The starting design was an 82-residue minibinder set against a MOSC domain-containing protein from Actinomycetota.

Target sequence: MGELLEIWLKENHGQPMVPLTEAEVRAGEGIKDSAKEPHADRQVTVLSKESWEAAISSIGESVDPKERRANFIVSGVTLEETVGKILQIGELKIEVTGETVPCKLMNEVSEGLREALKPSWRGGITGSVINDCLVKKGDPVSWL

Starting binder: GDLMTPEEAARALDNPALLEAGIDQLVYLRDDADDKGMLPPDSPSGRLLRRVARLLKDDPNSEQAKRIKAEVGADLYEDYAQ

The predicted pose of the binder on its target:
Amino acid sequence: MGELLEIWLKENHGQPMVPLTEAEVRAGEGIKDSAKEPHADRQVTVLSKESWEAAISSIGESVDPKERRANFIVSGVTLEETVGKILQIGELKIEVTGETVPCKLMNEVSEGLREALKPSWRGGITGSVINDCLVKKGDPVSWL
Amino acid sequence: GDLMTPEEAARALDNPALLEAGIDQLVYLRDDADDKGMLPPDSPSGRLLRRVARLLKDDPNSEQAKRIKAEVGADLYEDYAQ
């Protein structure tokens, strides 16, 4: 029912995210060519388009969801309270390890954004990659 | 550059000869928190962030505090102050 809308790569620390039409994803690591990450339980992040739209609407803004800097932007699934569940994107399996809890840095993007992202895990989820695979924009998204 | 552990970064912030490297690690962790969200306060990285929050509160005019404000910013650490 859900769909993978956008793929974003953090190629280098402190730089804008790079859009991809497809991505090679590696078990235990995340998207191939990602900048080195310090925390193995936060290999990838997933943002709900609907959650983002709710947040920016609540503060009267029009901000592109890429500003969240999530790796995968998806539609048609609910991310709230999903720790331990397995999200499937095409053949990719992601075990949810936590909420991407918004910090005060989100207010540098737009005033009030951190607070707007707090409800209902609107900031997204973090996850660990279970398998090697290729994902493409348009791939189906579902819970296992 | 090479990543240091949170404990190594804490010691680097207390050593004038290593302050630059400690600051670089804080910049890296700020970038990580920006993408991946808050670091749990009781994790090794979270404890480092709480230590920095205390430094900024208790010694705001120290060289370390001035460098951190200038090069990393103070906003992230407000989440760890209490």

All structures and changes in binding described here were computed, not measured.

The binder sat on the target mainly through two helices. On helix 2, Asp31, Asp32, Asp34 and Asp35 formed salt bridges with a basic patch made of target Lys10, Arg42 and Arg69, while binder Tyr28 lay against target His13 and Pro38. In the following loop, Met38 paired backbone to backbone with target Val101. Helix 5 met a helical part of the target, placing binder Asp75 near target Glu108, Leu76 against target Cys103 and Leu105, Glu78 against target Lys104, and Asp79 by target Arg114.

## Round 1: E78W

The predicted consequence of E78W for complex formation was a loss. Binder Glu78, on helix 5, had rested against target Lys104 and formed a salt bridge with it. With tryptophan, the binder could not be placed reliably, so its new contacts were unknown. A bulky, neutral ring may be a poor substitute for a carboxylate beside a lysine. The starting design remained the baseline.

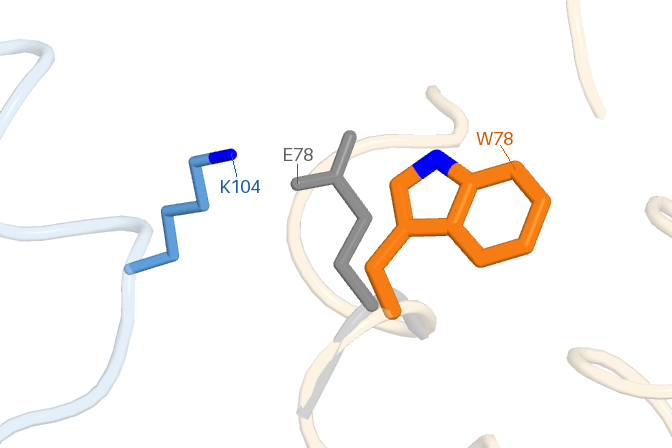
E78W laid onto the earlier design's pose, with the old side chain in gray, the new one in orange and target Lys104 in blue. Here and below, any dashes link polar atoms that lie close in one sampled model; the text goes by what most predictions agree on, which may be fewer bonds.

## Round 2: D79Q

If given D79Q, the binder was expected to bind less strongly. Asp79, on helix 5, had made a salt bridge with target Arg114 and a hydrogen bond to the backbone of target Lys104. Glutamine can form hydrogen bonds but has no charge, so the missing ion pair was a plausible cause, although the variant gave no dependable pose to inspect. Asp79 stayed.

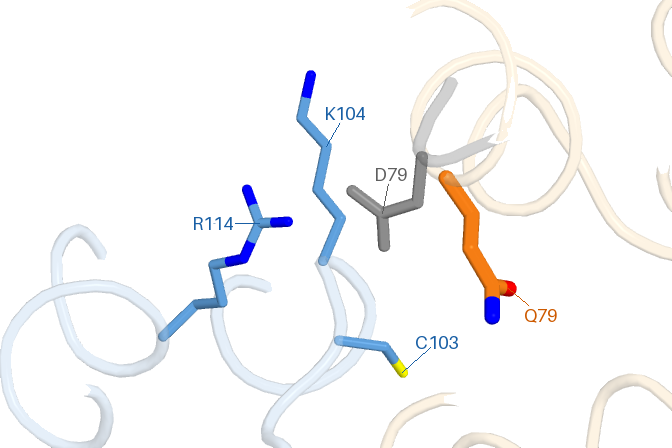
D79Q superimposed on the earlier design's pose, beside target Cys103, Lys104 and Arg114.

## Round 3: D75K

With D75K, the modelled binder appeared to bind more tightly. Asp75, on helix 5, had held a negative charge close to target Glu108. Lysine instead lay against target Lys104, Leu105 and Glu108, probably helping both by relieving repulsion and by offering a longer chain for packing. Helix 2 gave up a few contacts, including the backbone hydrogen bond from binder Gly37 to target Arg42. This variant became the baseline.

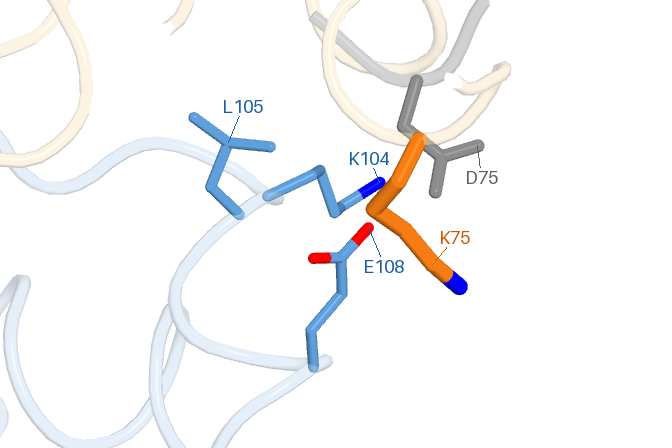
D75K with target Lys104, Leu105 and Glu108.

## Round 4: L76M

For complex formation, L76M meant a large predicted loss. In the baseline, Leu76 on helix 5 made a hydrophobic contact with target Leu105, whereas the methionine variant had no trustworthy placement. Both residues are nonpolar, which suggested that the compact, branched shape of leucine mattered as well as its hydrophobicity. The mutation was dropped.

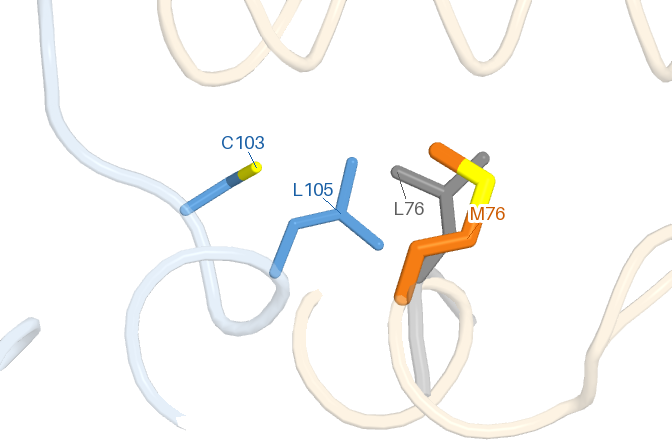
L76M laid onto the earlier design's pose, near target Cys103 and Leu105.

## Round 5: Y28W

Mutated by Y28W, the binder was predicted to bind about as strongly as the baseline. Tyr28, on helix 2, had leaned on target His13. Tryptophan kept that contact, added a hydrogen bond to the histidine and reached target Pro38. Losses elsewhere may have offset these additions: binder Asp32 lost its salt bridge with target Arg42, and binder Lys75 came away from target Leu105. Tyr28 was retained.

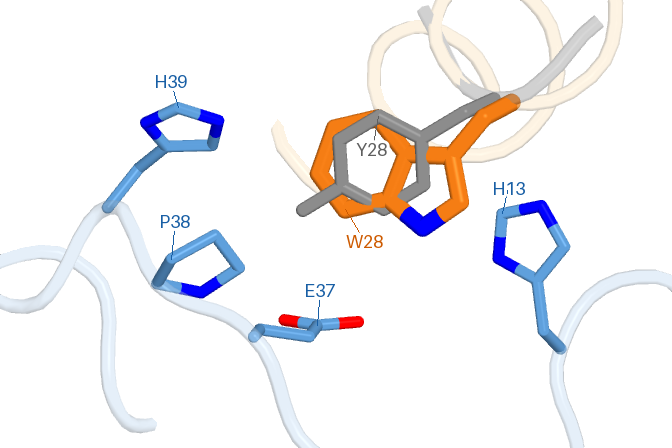
Y28W with target His13, Glu37, Pro38 and His39.

## Round 6: K75H

With K75H, predicted binding appeared less tight. Binder Lys75 had stretched across target Lys104, Leu105 and Glu108, but with histidine the binder's position was uncertain. Histidine is shorter, stiffer and mostly uncharged at neutral pH, so it probably supplied neither the reach of lysine nor its charge complementarity. The baseline kept Lys75.

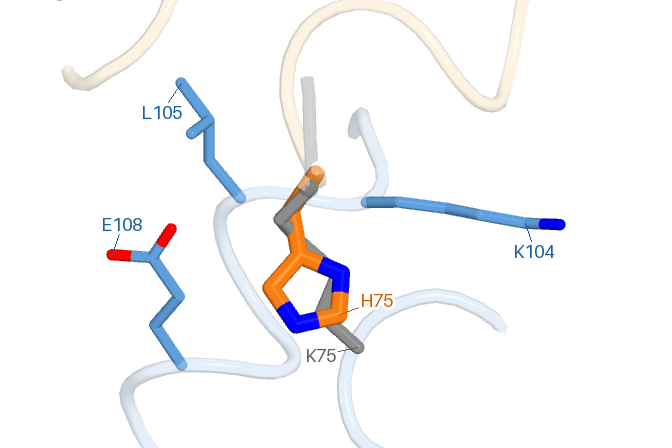
K75H beside target Lys104, Leu105 and Glu108.

## Round 7: D34Q

The computed effect of D34Q on complex formation was a gain. Asp34, on helix 2, had touched target Arg69 and Leu105 and formed a salt bridge with the arginine. Gln34 showed only a hydrogen bond from its backbone to target Arg68.

Elsewhere, binder Leu3 met target Pro38, binder Tyr28 hydrogen-bonded to the backbone of target Lys36, and binder Gly37 regained its backbone bond to target Arg42. The salt bridge may have been dispensable because binder Asp35 already paired with the same arginine. D34Q joined D75K in the baseline.

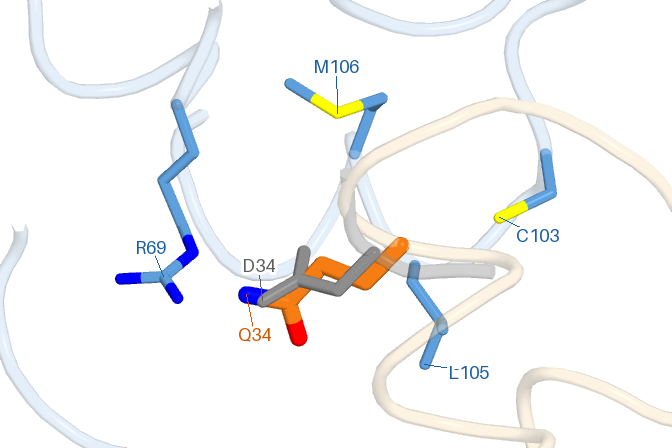
D34Q with target Arg69, Cys103, Leu105 and Met106.

## Round 8: Y77F

If it carried Y77F, the binder was expected to bind more strongly. Neither tyrosine nor phenylalanine at this helix 5 position made a lasting contact with the target. Binder Gln34 gained packing against target Arg69, while binder Tyr28 lost its contacts with target Lys36 and Pro38, and binder Gly37 lost its bond to target Arg42. These changes did not explain the result, and removing the hydroxyl may have acted within the binder's own fold. Y77F was carried forward into the baseline.

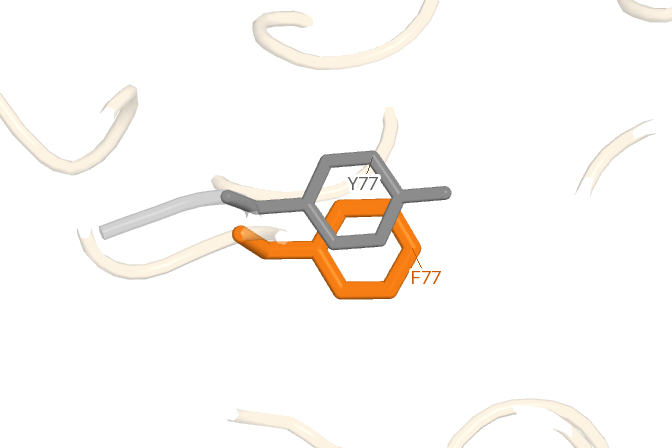
Y77F, with no target residue near enough to be drawn.

## Round 9: D35Y

With D35Y, the binder appeared in the prediction to bind far less tightly. Asp35, on helix 2, had nestled against target Lys10 and Arg69, forming salt bridges with both. No reliable pose emerged for tyrosine. The mutation removed a charge suited to two basic neighbours and introduced a ring that may have been too large for the site. It was set aside.

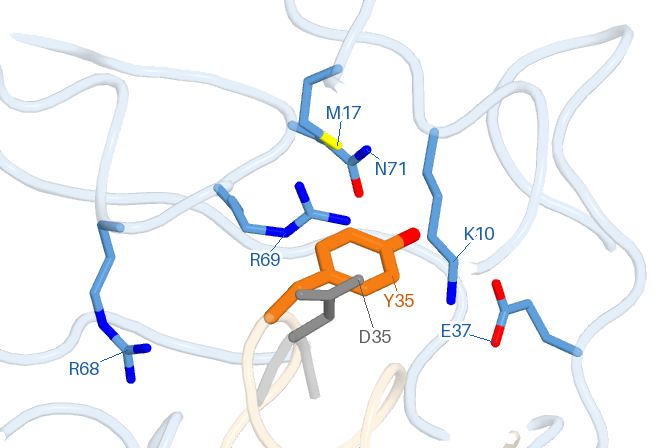
D35Y among target residues including Lys10, Glu37, Arg69 and Asn71.

## Round 10: K36M

K36M brought a large loss in predicted complex formation. Binder Lys36, at the end of helix 2, had formed a salt bridge with target Glu37 and hydrogen bonds to the backbone of target Arg42 and Gln43. Methionine still lay against Arg42 and bonded to it through its own backbone, but its side chain had no hydrogen-bond donor. The pose shifted, and binder Gln34 left target Arg69, suggesting that the polar tip had helped to position the helix. The baseline was unchanged.

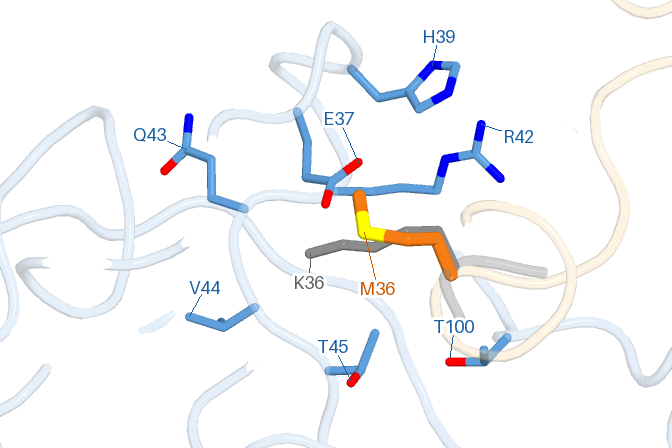
K36M among target residues including Glu37, Arg42, Gln43 and Thr45.

## Round 11: D35Q

Once given D35Q, the binder was predicted to bind less strongly. Like the aspartate, Gln35 rested against target Lys10 and Arg69. In place of the two salt bridges, it made hydrogen bonds to target Lys10, Asn71 and the backbone of Arg69. Since even a neutral residue that fitted the site fell short, the negative charge was probably what mattered here. Asp35 remained.

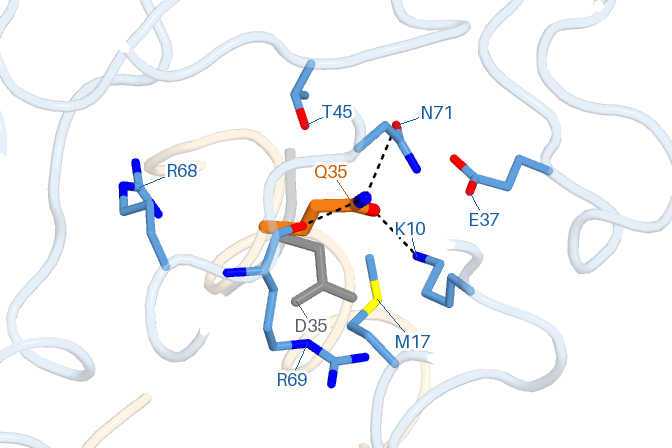
D35Q with nearby target residues including Lys10, Arg68, Arg69 and Asn71.

## Round 12: K36E

With K36E, the modelled binder seemed to hold the target less tightly. Glutamate stayed against target Arg42 and formed a salt bridge with it, but gave up the lysine's bridge to target Glu37 and its bond to the backbone of target Gln43. The two ion pairs were apparently not interchangeable, perhaps because a carboxylate cannot donate hydrogen bonds to the acceptors nearby. The baseline kept Lys36.

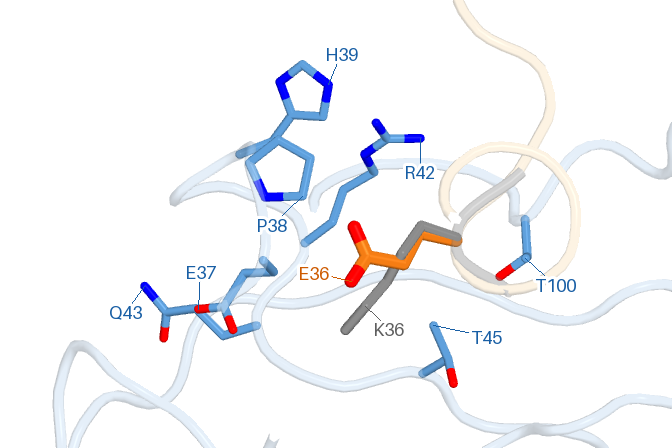
K36E with target residues including Glu37, His39, Arg42 and Gln43.

## Round 13: Q34I

The consequence of Q34I for complex formation was a large computed loss. Isoleucine preserved the backbone hydrogen bond to target Arg68 but packed against target Leu105 instead of Arg69. Binder Lys36 also lost its salt bridge with target Glu37, although binder Tyr28 and Gly37 each regained a contact. A nonpolar, beta-branched residue may have sat poorly in this polar stretch of helix 2. Gln34 was retained.

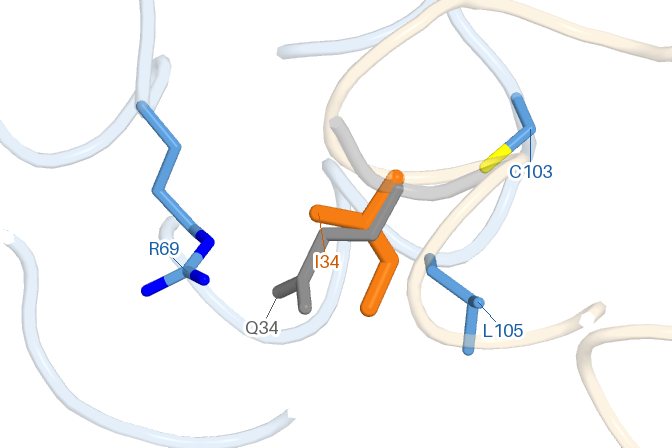
Q34I beside target Arg69, Cys103 and Leu105.

## Round 14: K36N

If mutated by K36N, the binder was expected to bind about as strongly as before. Asparagine replaced the salt bridge to target Glu37 with a hydrogen bond, stayed against target Arg42 and bonded to that arginine through its own backbone. Set beside methionine and glutamate, this suggested that a polar link to Glu37 mattered more than a positive charge as such. With no clear advantage to the mutation, binder Lys36 stayed.

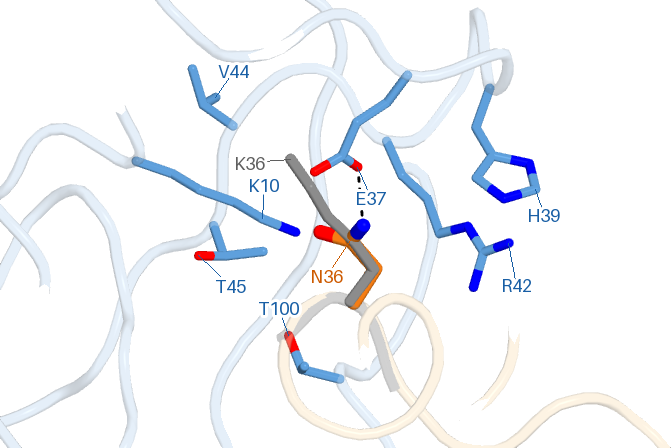
K36N among target residues including Glu37, His39, Arg42 and Thr45.

## Round 15: E78Q

With E78Q, computed binding appeared far less tight. Binder Glu78 only grazed target Lys104 in this baseline, and glutamine did the same. Elsewhere, binder Gln34 lost its packing against target Arg69, while binder Tyr28 and Asp32 picked up contacts with target Pro38. The contacts did not account for so large a drop, though longer-range attraction between the glutamate and Lys104 may have played a part. The mutation was not kept.

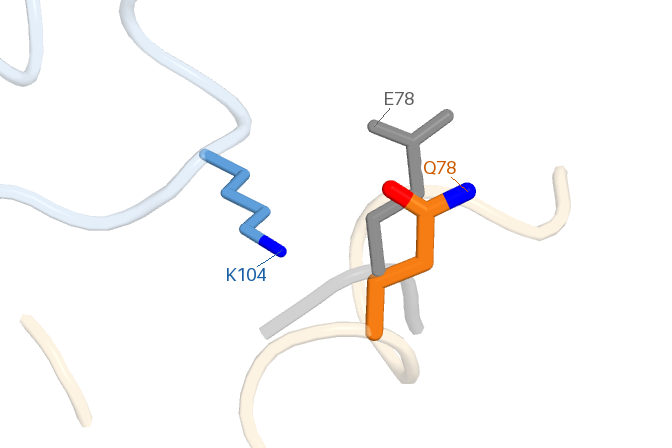
E78Q next to target Lys104.

## Round 16: K75D

K75D, a return to the starting residue, meant a predicted loss in complex formation. Aspartate touched target Lys104 but lacked the lysine's packing against target Leu105 and Glu108, and it again put a negative charge near that glutamate. Contacts on helix 2 also changed, with binder Asp32 losing its hydrogen bond to target His39. The preference seen in round 3 thus held alongside D34Q and Y77F, and Lys75 stayed.

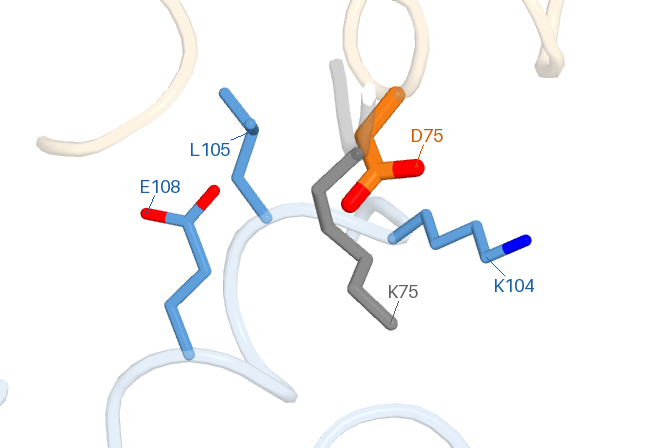
K75D with target Lys104, Leu105 and Glu108.

## Round 17: K75Q

Given K75Q, the binder was predicted to bind less strongly. Of the lysine's three target partners, glutamine kept only Lys104. Binder Gln34 and Met38 also lost their packing against target Arg69 and Cys103, respectively. Glutamine has no charge to repel target Glu108, so avoiding repulsion was apparently not enough, and the positive charge or length of lysine probably contributed in its own right. The baseline stood.

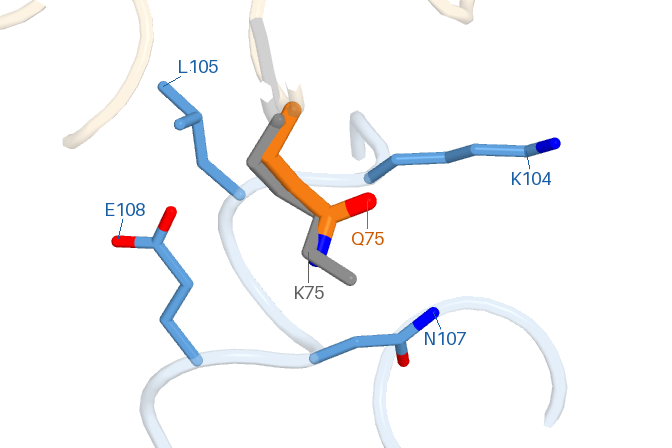
K75Q beside target Lys104, Leu105, Asn107 and Glu108.

## The resulting design and the target's preferences

The highest-ranked design in the series carried D34Q, D75K and Y77F. Its predicted binding ranked far above that of the start, and its interface was modelled with confidence.

Final binder: GDLMTPEEAARALDNPALLEAGIDQLVYLRDDAQDKGMLPPDSPSGRLLRRVARLLKDDPNSEQAKRIKAEVGAKLFEDYAQ

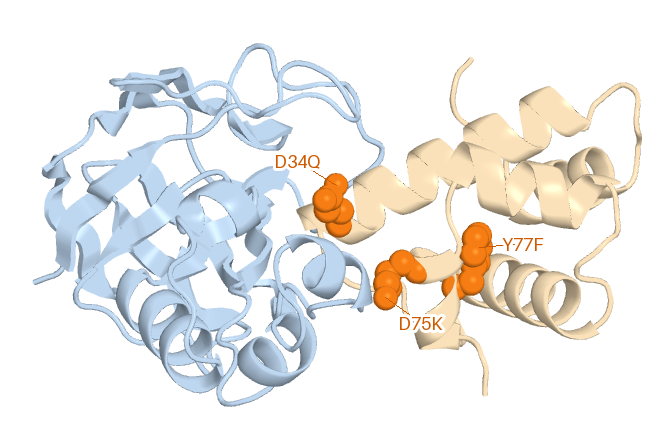
The whole final complex, with the target in pale blue, the binder in pale orange and the side chains changed by D34Q, D75K and Y77F as orange spheres.

On binder helix 2, the predictions favored polar side chains matched to their neighbours. Position 35 did best with aspartate between target Lys10 and Arg69, and position 36 with a donor to target Glu37, either lysine or asparagine. Glutamine was preferred at 34, while 28 accepted tyrosine or tryptophan against target His13. Binder Asp32 and Met38 also held contacts, with target Arg42 and Val101 respectively, but were never varied.

On helix 5, the predictions favored a long, positive side chain at 75 near target Glu108, leucine at 76 against target Leu105, and acids at 78 and 79 toward target Lys104 and Arg114. Phenylalanine was preferred to tyrosine at 77, despite making no steady target contact.

The changes to avoid, by these predictions, were removing the negative charge at binder positions 35, 78 or 79, placing an acidic or neutral residue at 75, and using isoleucine at 34, glutamate at 36, or methionine at 36 or 76.